The starting design is a 112-residue nanobody that sits against two helices and the adjoining loops of a CRISPR-associated protein from Thermonema. All structures here are model-generated, and the effects on binding are predicted from those interfaces rather than measured.

Target sequence: MSGQVYKKCLINLSNHPFEGWGEAQKQAAIREFGAVEDLPFPEIPPQWGIEEVNRLAEEMTQQIVERQPLALHLAGEFTFCYQLVKRLEAAGIRCVVATSRRMVQQLADNRKEVRFEFVRFRDYYSLK

Starting nanobody, numbered sequentially rather than by an antibody scheme: EVQLVESGGGLVQAGGSLRLSCVASGINIGNNINAWYRQPPGNERDWVATIFKDATRYADSVKGRFTVSRDNAKNTLYLQMNSLEPEDTATYYCWDLKNKIWGQGTLVTVSS

Folding the sequences together gives this model.
């Protein structure tokens, strides 16, 4: 792609597209990373063994490195995320995940409302 | 036999330059993610730079001074190091992410 300049941004690799994020989380992402680009979280069939998971993690690592993101927001199926984080750390890619505070509000008649409020983007590991 | 062999290290004065090479044998690195790491004396290995196709990334501490490149015909990864500082003193390792192999390392010493 001749003459194209890649814009560095946060890649959102999760089952929750940016448009569906709460306003506080959207604003925090724009403030810290400038922009957000969704990358759909892949299907991880439950019958897969580690070999298939590793193959997908390797492929996804290449896609992410080629895009040159500022960071990756990553949340999803545990085994795939673990294999991906290991590879991204080795490639020098920053990985984060949104954190939330569980808020409980008592309602009339002893009912409770449970809400999750965004707090921050936390790093999976430190890059030096 | 699969092997990565680093070379080009040595003693250099601050402000100087070195070019490191990493020759691969037994594997083709041309379509792999490759990286340079360094291990300062008495410390852990730190990530330095990554290359995949035309995409490159650098640790903040070396950005603007170091350049990673690859010659696929020679199956060789390079690290051009300019404006060297004493803090760059380390053993430098190349890494192939797919095969999860390291080279033996090459020592770079930067004197004041």
């Amino acid at each position: 792609m001749s003459g194209q300049v890649y814009k560095k941004c946060l890649i959102n690799l999760s089952n929750h597209p940016f448009e569906g994020w709460g306003e506080a989380q959207k604003q925090a992402a724009i403030r810290e990373f400038g922009a957000v680009e969704d990358l759909p979280f892949p299907e991880i069939p439950p019958q897969w063994g580690i070999e298939e998971v590793n193959r997908l993690a390797e492929e996804m690592t290449q896609q992410i490195v080629e895009r040159q993101p500022l960071a990756l927001h990553l949340a999803g199926e545990f085994t795939f995320c673990y294999q991906l984080v290991k590879r991204l750390e080795a490639a020098g890619i920053r990985c984060v995940v949104a954190t939330s505070r569980r808020m409980v509000q008592q309602l009339a008649d002893n009912r409770k409302e449970v809400r999750f409020e965004f707090v921050r983007f936390r790093d999976y590991y430190s890059l030096k | 036999e699969v092997q990565l062999v680093e070379s080009g290290g040595g003693l250099v004065q601050a402000g100087g330059s070195l070019r490191l090479s990493c020759v691969a044998s037994g594997i083709n690195i041309g379509n792999n993610i490759n990286a340079w790491y360094r291990q300062p004396p008495g410390n852990e290995r730190d990530w330095v730079a990554t290359i995949f196709k035309d995409a490159t990334r650098y640790a903040d501490s070396v950005k603007g001074r170091f350049t990673v490149s690859r010659d696929n015909a020679k199956n060789t990864l390079y690290l051009q190091m300019n404006s060297l500082e004493p803090e760059d003193t380390a053993t430098y390792y190349c890494w192939d992410l797919k095969n999860k192999i390291w080279g033996q390392g090459t020592l770079v010493t930067v004197s004041s």

Along one target helix, binder I33 and F52 together cover T61, Q62, V65 and E66, while binder K53 forms a salt bridge with target E66. Binder Y37, T50 and R57 hydrogen-bond to the target backbone at A90, A91 and P69, respectively, and framework residue W47 rests on target A91 and G92. CDR3 lies by target E58 and R87. Each step mutates the parent, meaning the best nanobody so far.

Step 1 combines G30S in CDR1 with T56I in CDR2. G30 has no lasting contact, and T56 only grazes target Q68. Predicted binding is much weaker. The variant has no reliable pose, a loss that such sparse contacts do not explain.

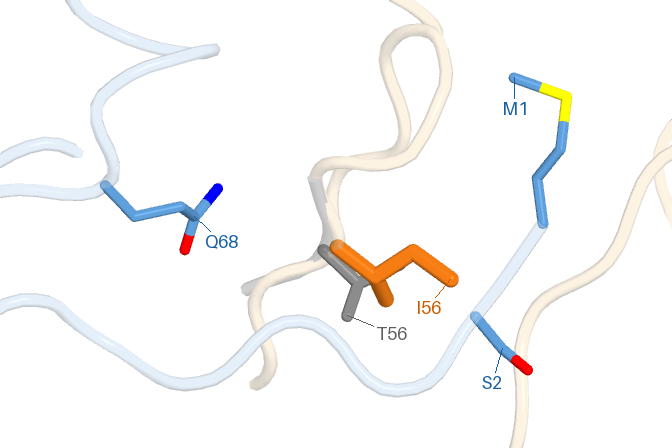
T56I near target M1, S2 and Q68, with the old side chain gray, the new one orange and target residues blue. In every panel, a dashed line is a polar contact in that particular model; only those that persist from model to model count as bonds in the text.

Step 2, K100G, removes a CDR3 lysine lying close to target R87. Predicted binding is stronger, and the variant becomes the parent. Glycine makes no steady contact, so the likely benefit is relief of repulsion between two positive charges. Elsewhere, binder A55 shifts from target E66 to V65, and binder R57 gains a hydrogen bond to target Q68.

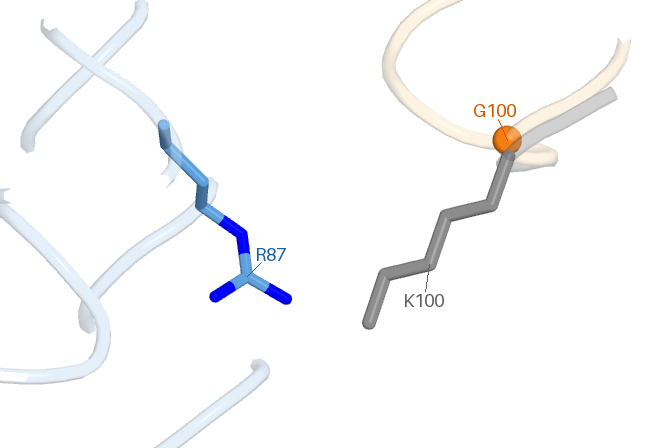
K100G beside target R87.

Step 3 pairs F52Y with R57E in CDR2. F52 covers target Q62, V65 and E66. R57 lies against target Y6 and I93 and hydrogen-bonds to Q68 and the backbone of P69 and G92. The pair greatly weakens predicted binding, and no dependable pose emerges. Glutamate cannot donate hydrogen bonds to backbone carbonyls as arginine can, although the added tyrosine hydroxyl may also contribute.

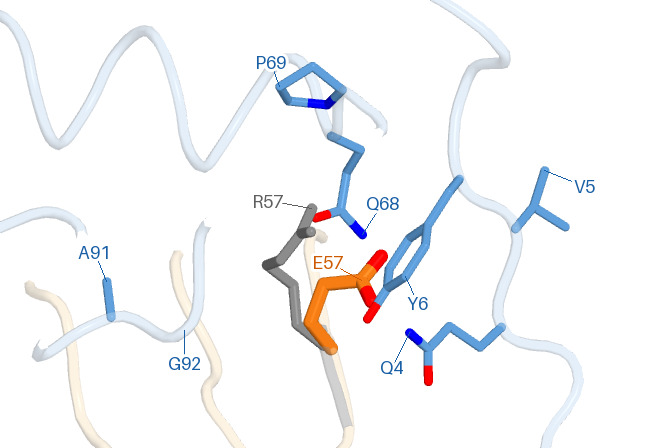
R57E, overlaid on the parent's pose, with target Q4, Y6, Q68, P69 and G92.

In step 4, R57I changes the same arginine, while Y58F alters a neighbor that touches target Q4 and makes backbone hydrogen bonds to Q4 and Y6. Predicted binding is far weaker, with the nanobody's placement uncertain. Isoleucine's lack of polar groups is a plausible cause, but the two effects cannot be separated.

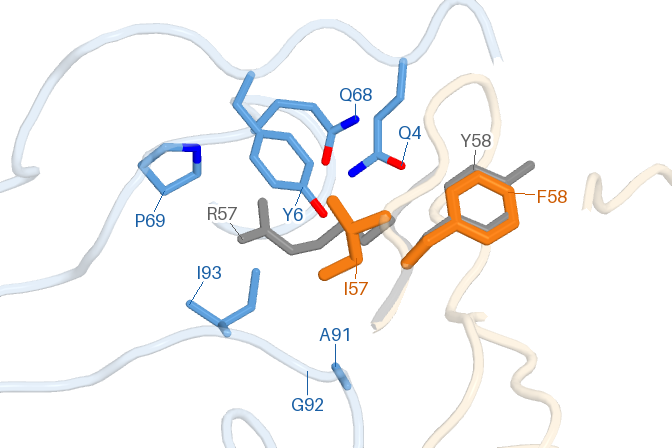
R57I and Y58F, overlaid on the parent's pose, with target Q4, Y6, Q68, P69 and I93.

Step 5 makes G30S alone, at a site with no persistent target contact. Predicted binding is essentially unchanged, and the parent stays. Serine also finds no partner, which suggests that the loss in step 1 came from T56I or from the combination.

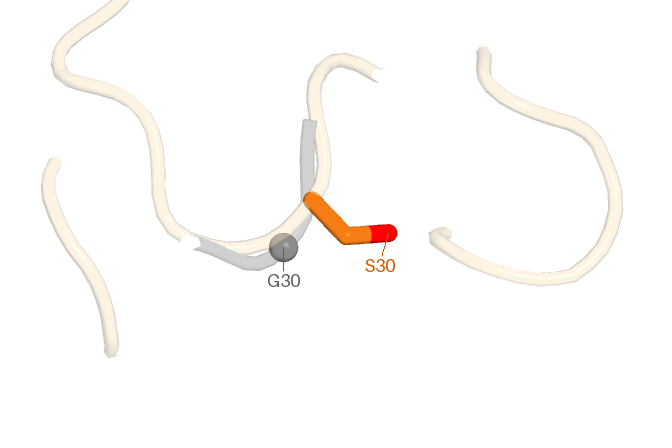
G30S, with no target residue near enough to be drawn.

Step 6 introduces K53L and A55S in CDR2, where K53 pairs with target E66 and A55 touches target V65 and Q68. The result is much weaker predicted binding, without a trustworthy pose. Leucine cannot keep the salt bridge, and serine brings a polar group toward a hydrophobic valine; either could be costly.

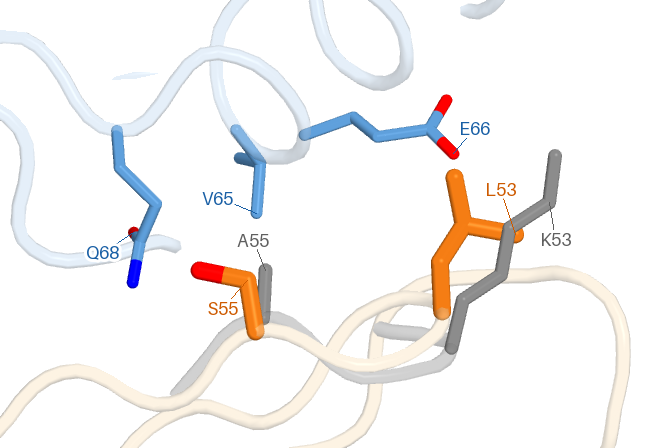
K53L and A55S, overlaid on the parent's pose, with target V65, E66 and Q68.

Step 7, R57N, changes only the arginine spanning the target loops around P69 and G92. Predicted binding weakens sharply. No pose is well defined, probably because asparagine, though able to donate hydrogen bonds, is too short to reach the same partners.

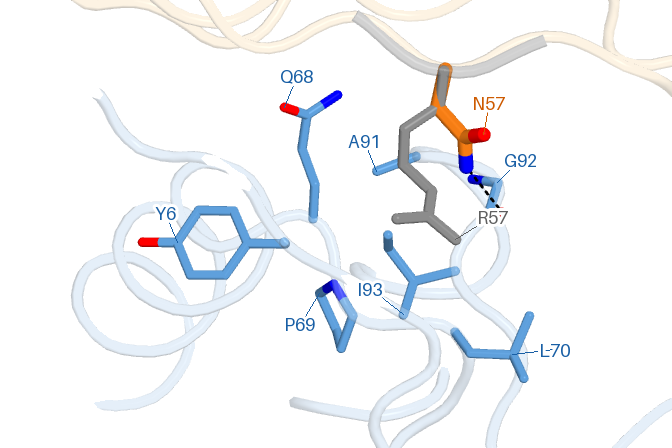
R57N among target Y6, Q68, P69, G92 and I93.

Step 8 makes T50K at a CDR2 threonine that nestles against target A91 and hydrogen-bonds to its backbone. Binding is predicted to be far weaker, and the complex has no clear arrangement. A long, charged lysine probably cannot fit where a small polar residue approaches the target so closely.

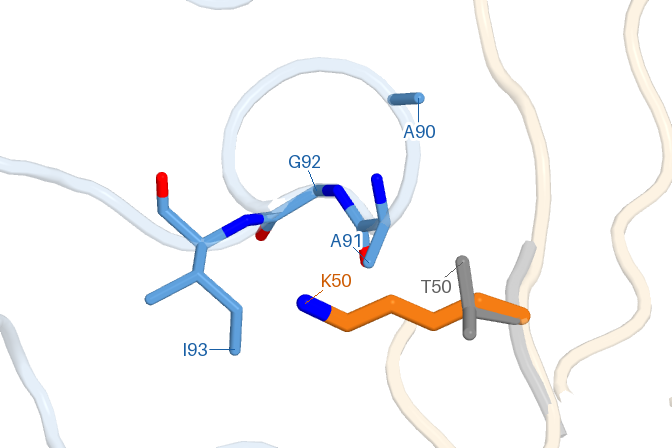
T50K, overlaid on the parent's pose, with target A90, A91, G92 and I93.

Step 9 joins Y58F, beside target Q4 and Y6, to L97N, at a CDR3 leucine resting on target R87. Predicted binding is weaker. F58 has no steady contact, and N97 only brushes target E58 and R87, so looser packing at either site may be responsible.

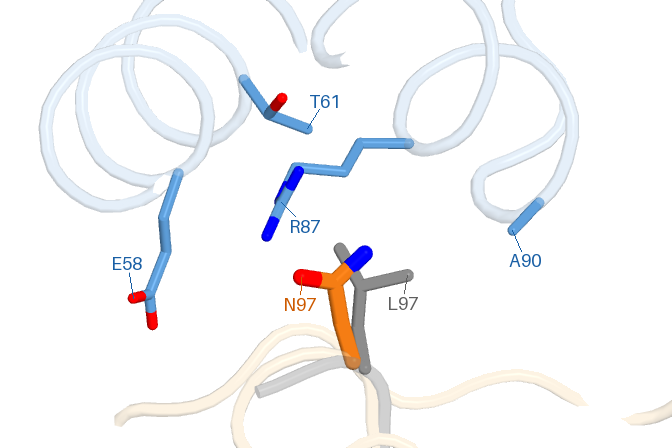
L97N with target E58, T61, R87 and A90.

Step 10 combines A55I, facing target V65 and Q68, with R57N at the loop-spanning arginine. Predicted binding is much weaker, and no reliable pose is found. R57N alone already causes such a loss, so little can be learned about isoleucine at binder position 55.

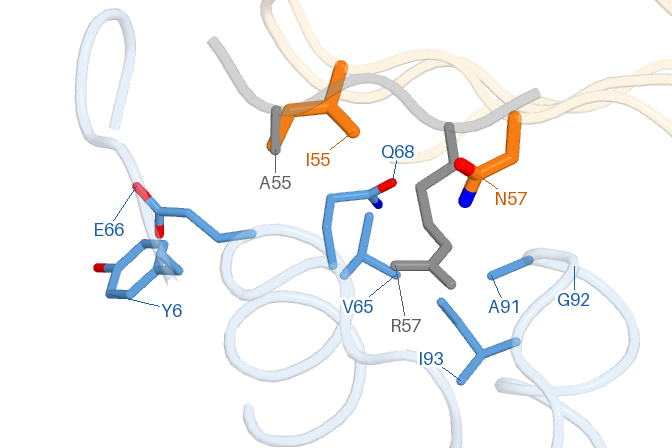
R57N and A55I with target Y6, V65, E66, Q68 and I93.

In step 11, R57M replaces the arginine that lies on target Y6 and I93 and bonds to the nearby backbone. This makes predicted binding far weaker and leaves the pose unresolved. Methionine is long and flexible but lacks the charged, hydrogen-donating tip. Taken with R57N, this suggests that the site needs both reach and polar chemistry.

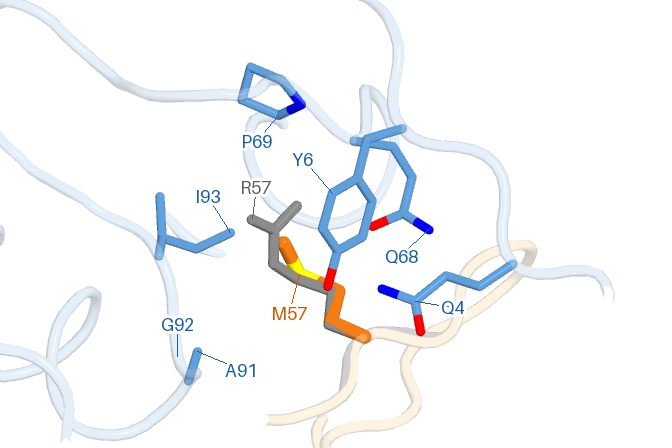
R57M, overlaid on the parent's pose, with target Y6, Q68, P69, G92 and I93.

Step 12, I33L, alters the CDR1 residue seated on target T61, Q62 and V65. Predicted binding is much weaker, with no convincing placement. Because the two side chains share size and hydrophobicity, the fit to this helix probably depends on where the side chain branches.

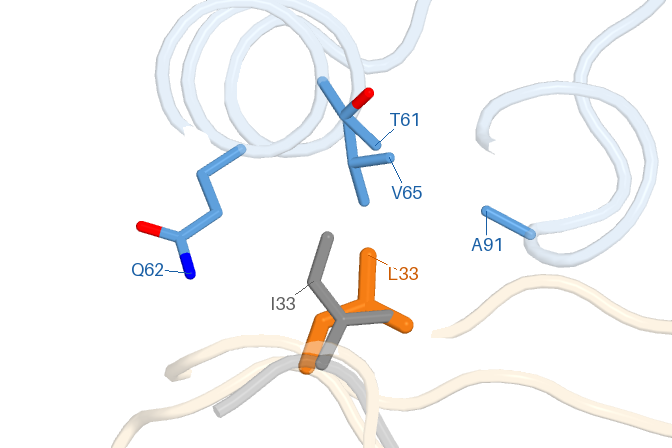
I33L against target T61, Q62, V65 and A91.

Step 13 brings together T56F and G100D. T56 makes a backbone hydrogen bond to target Q68, while G100 has no regular partner. Predicted binding strengthens, and both mutations are carried forward. F56 keeps the backbone bond, and D100 makes no steady contact. Binder A55 regains its contact with target E66, while binder R57 trades its hydrogen bonds to target Q68 and G92 for packing against G92. Aspartate may attract target R87 at a distance, but neither mutation can be credited alone.

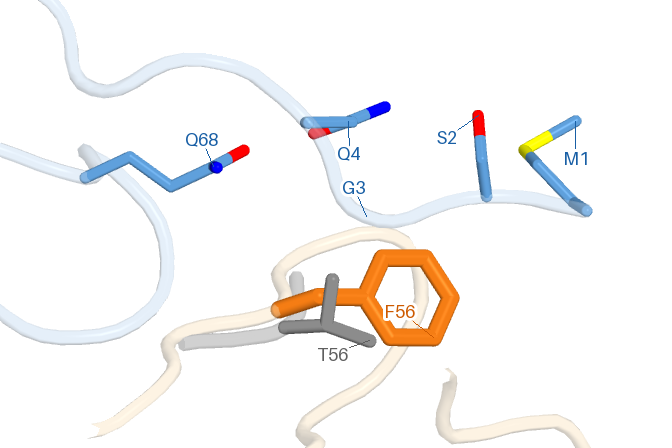
T56F near target M1, S2, G3, Q4 and Q68.

Step 14 makes R57Y and Y58D. In this parent, R57 bonds to the backbone of target P69 and touches G92 and I93, while Y58 has no stable contact. Predicted binding is far weaker, and the pose is uncertain. A rigid tyrosine probably cannot reproduce arginine's bonding geometry, though the new aspartate may share the blame.

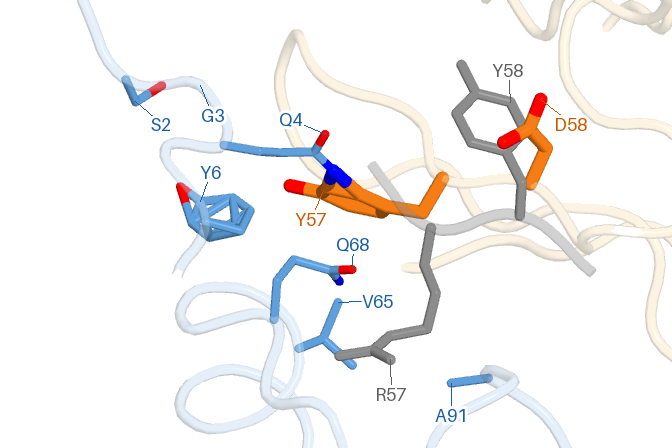
R57Y and Y58D with target Q4, Y6, V65, Q68 and A91.

Step 15, K98Y, changes a CDR3 lysine lying against target E58. Much weaker predicted binding follows. Tyrosine scarcely reaches that glutamate, although binder R57 recovers its hydrogen bond to the backbone of target G92. A flexible, positive side chain probably suits this acidic spot better, even without a defined salt bridge.

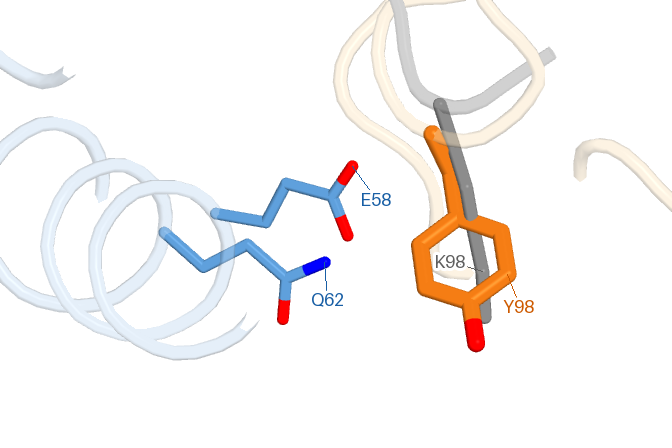
K98Y beside target E58 and Q62.

Step 16 pairs N34L in CDR1 with D54E in CDR2. N34 has no consistent target contact, and D54 just grazes target Q68. Predicted binding is stronger, and both mutations enter the parent. L34 likewise makes no steady contact, while E54 lightly touches target Q4 and Q68. These contacts do not explain the gain, which might reflect an indirect effect on the binder's loops.

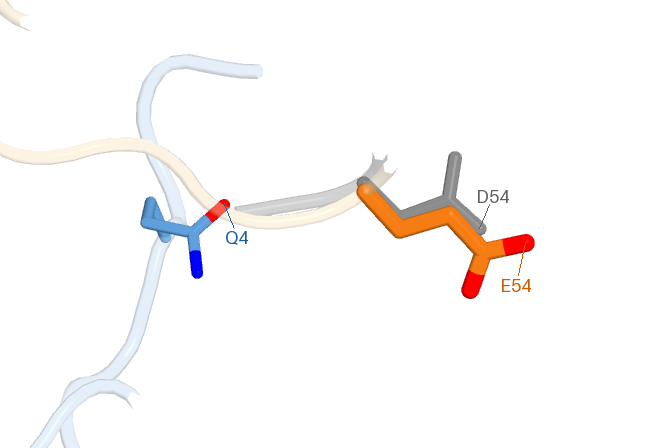
D54E near target Q4.

Step 17, F56L, changes a residue whose backbone bonds to target Q68. Predicted binding stays about the same, so the parent keeps phenylalanine. Leucine preserves the bond, and binder A55 picks up contact with target V65. The aromatic ring therefore seems dispensable, although step 1 cautions against assuming that any hydrophobic residue will do.

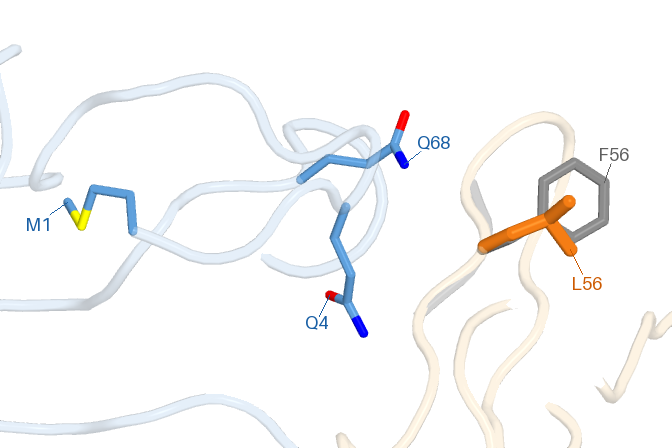
F56L with target M1, Q4 and Q68.

Step 18 combines T50M and R57A, at residues that hydrogen-bond to the target backbone at A91 and P69, respectively. Predicted binding becomes far weaker, with no settled pose. Neither new side chain can supply the original bond, and alanine probably also gives up the packing on target Y6, G92 and I93.

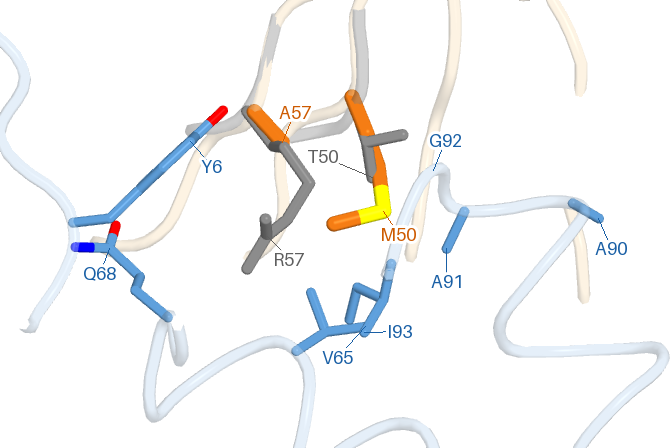
R57A and T50M, overlaid on the parent's pose, with target Y6, Q68, A91, G92 and I93.

Step 19 couples R57V, at the arginine contacting target Y6, P69, G92 and I93, with L97M, at the leucine on target R87. Binding is predicted to be much weaker, and the nanobody cannot be placed with confidence. Losing the arginine is probably sufficient, leaving methionine's effect unknown.

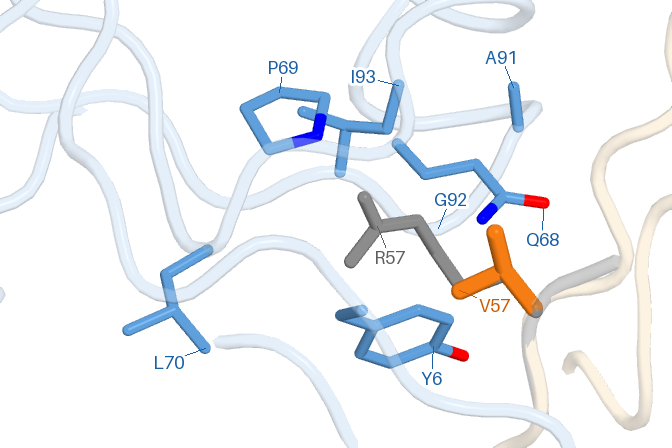
R57V, overlaid on the parent's pose, with target Y6, Q68, P69, G92 and I93.

The best design is the one from step 16, which carries N34L, D54E, T56F and K100D, the last reached by way of glycine. Its predicted binding is much stronger than that of the starting design, and its interface is modelled with confidence.

Final sequence: EVQLVESGGGLVQAGGSLRLSCVASGINIGNNILAWYRQPPGNERDWVATIFKEAFRYADSVKGRFTVSRDNAKNTLYLQMNSLEPEDTATYYCWDLKNDIWGQGTLVTVSS

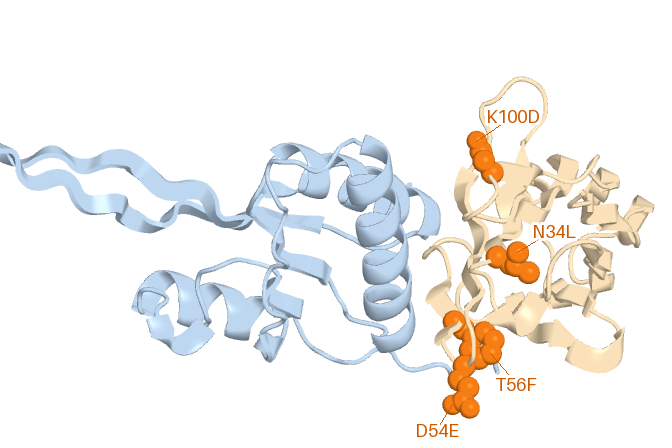
The final complex, with the target pale blue, the binder pale orange and side chains that differ from the start as orange spheres.

Against this target, the predictions favor keeping the central contacts and adjusting their surroundings. The clearest preference is for arginine at binder position 57, long enough to pack on target Y6, G92 and I93 while bonding to the backbone of P69. Single mutations also support isoleucine at binder position 33 against the helix, a small hydrogen-bonding threonine at 50 against target A91, and lysine at 98 beside target E58. Paired mutations give less certain support to the binder's aromatic F52, positive K53, small A55, aromatic Y58 and hydrophobic L97. Binder Y37, W47 and W95 meet the target stretch from A90 to G92, and binder D46 forms a salt bridge with target K128, but their importance is untested.

The predicted gains come from the margins: glycine or aspartate in place of a positive charge at binder position 100, phenylalanine or leucine at 56 alongside that aspartate, and L34 together with E54. The predictions disfavor placing like charge near target R87, crowding target A91 with a long side chain, and replacing binder I33 or R57, even with residues of similar size.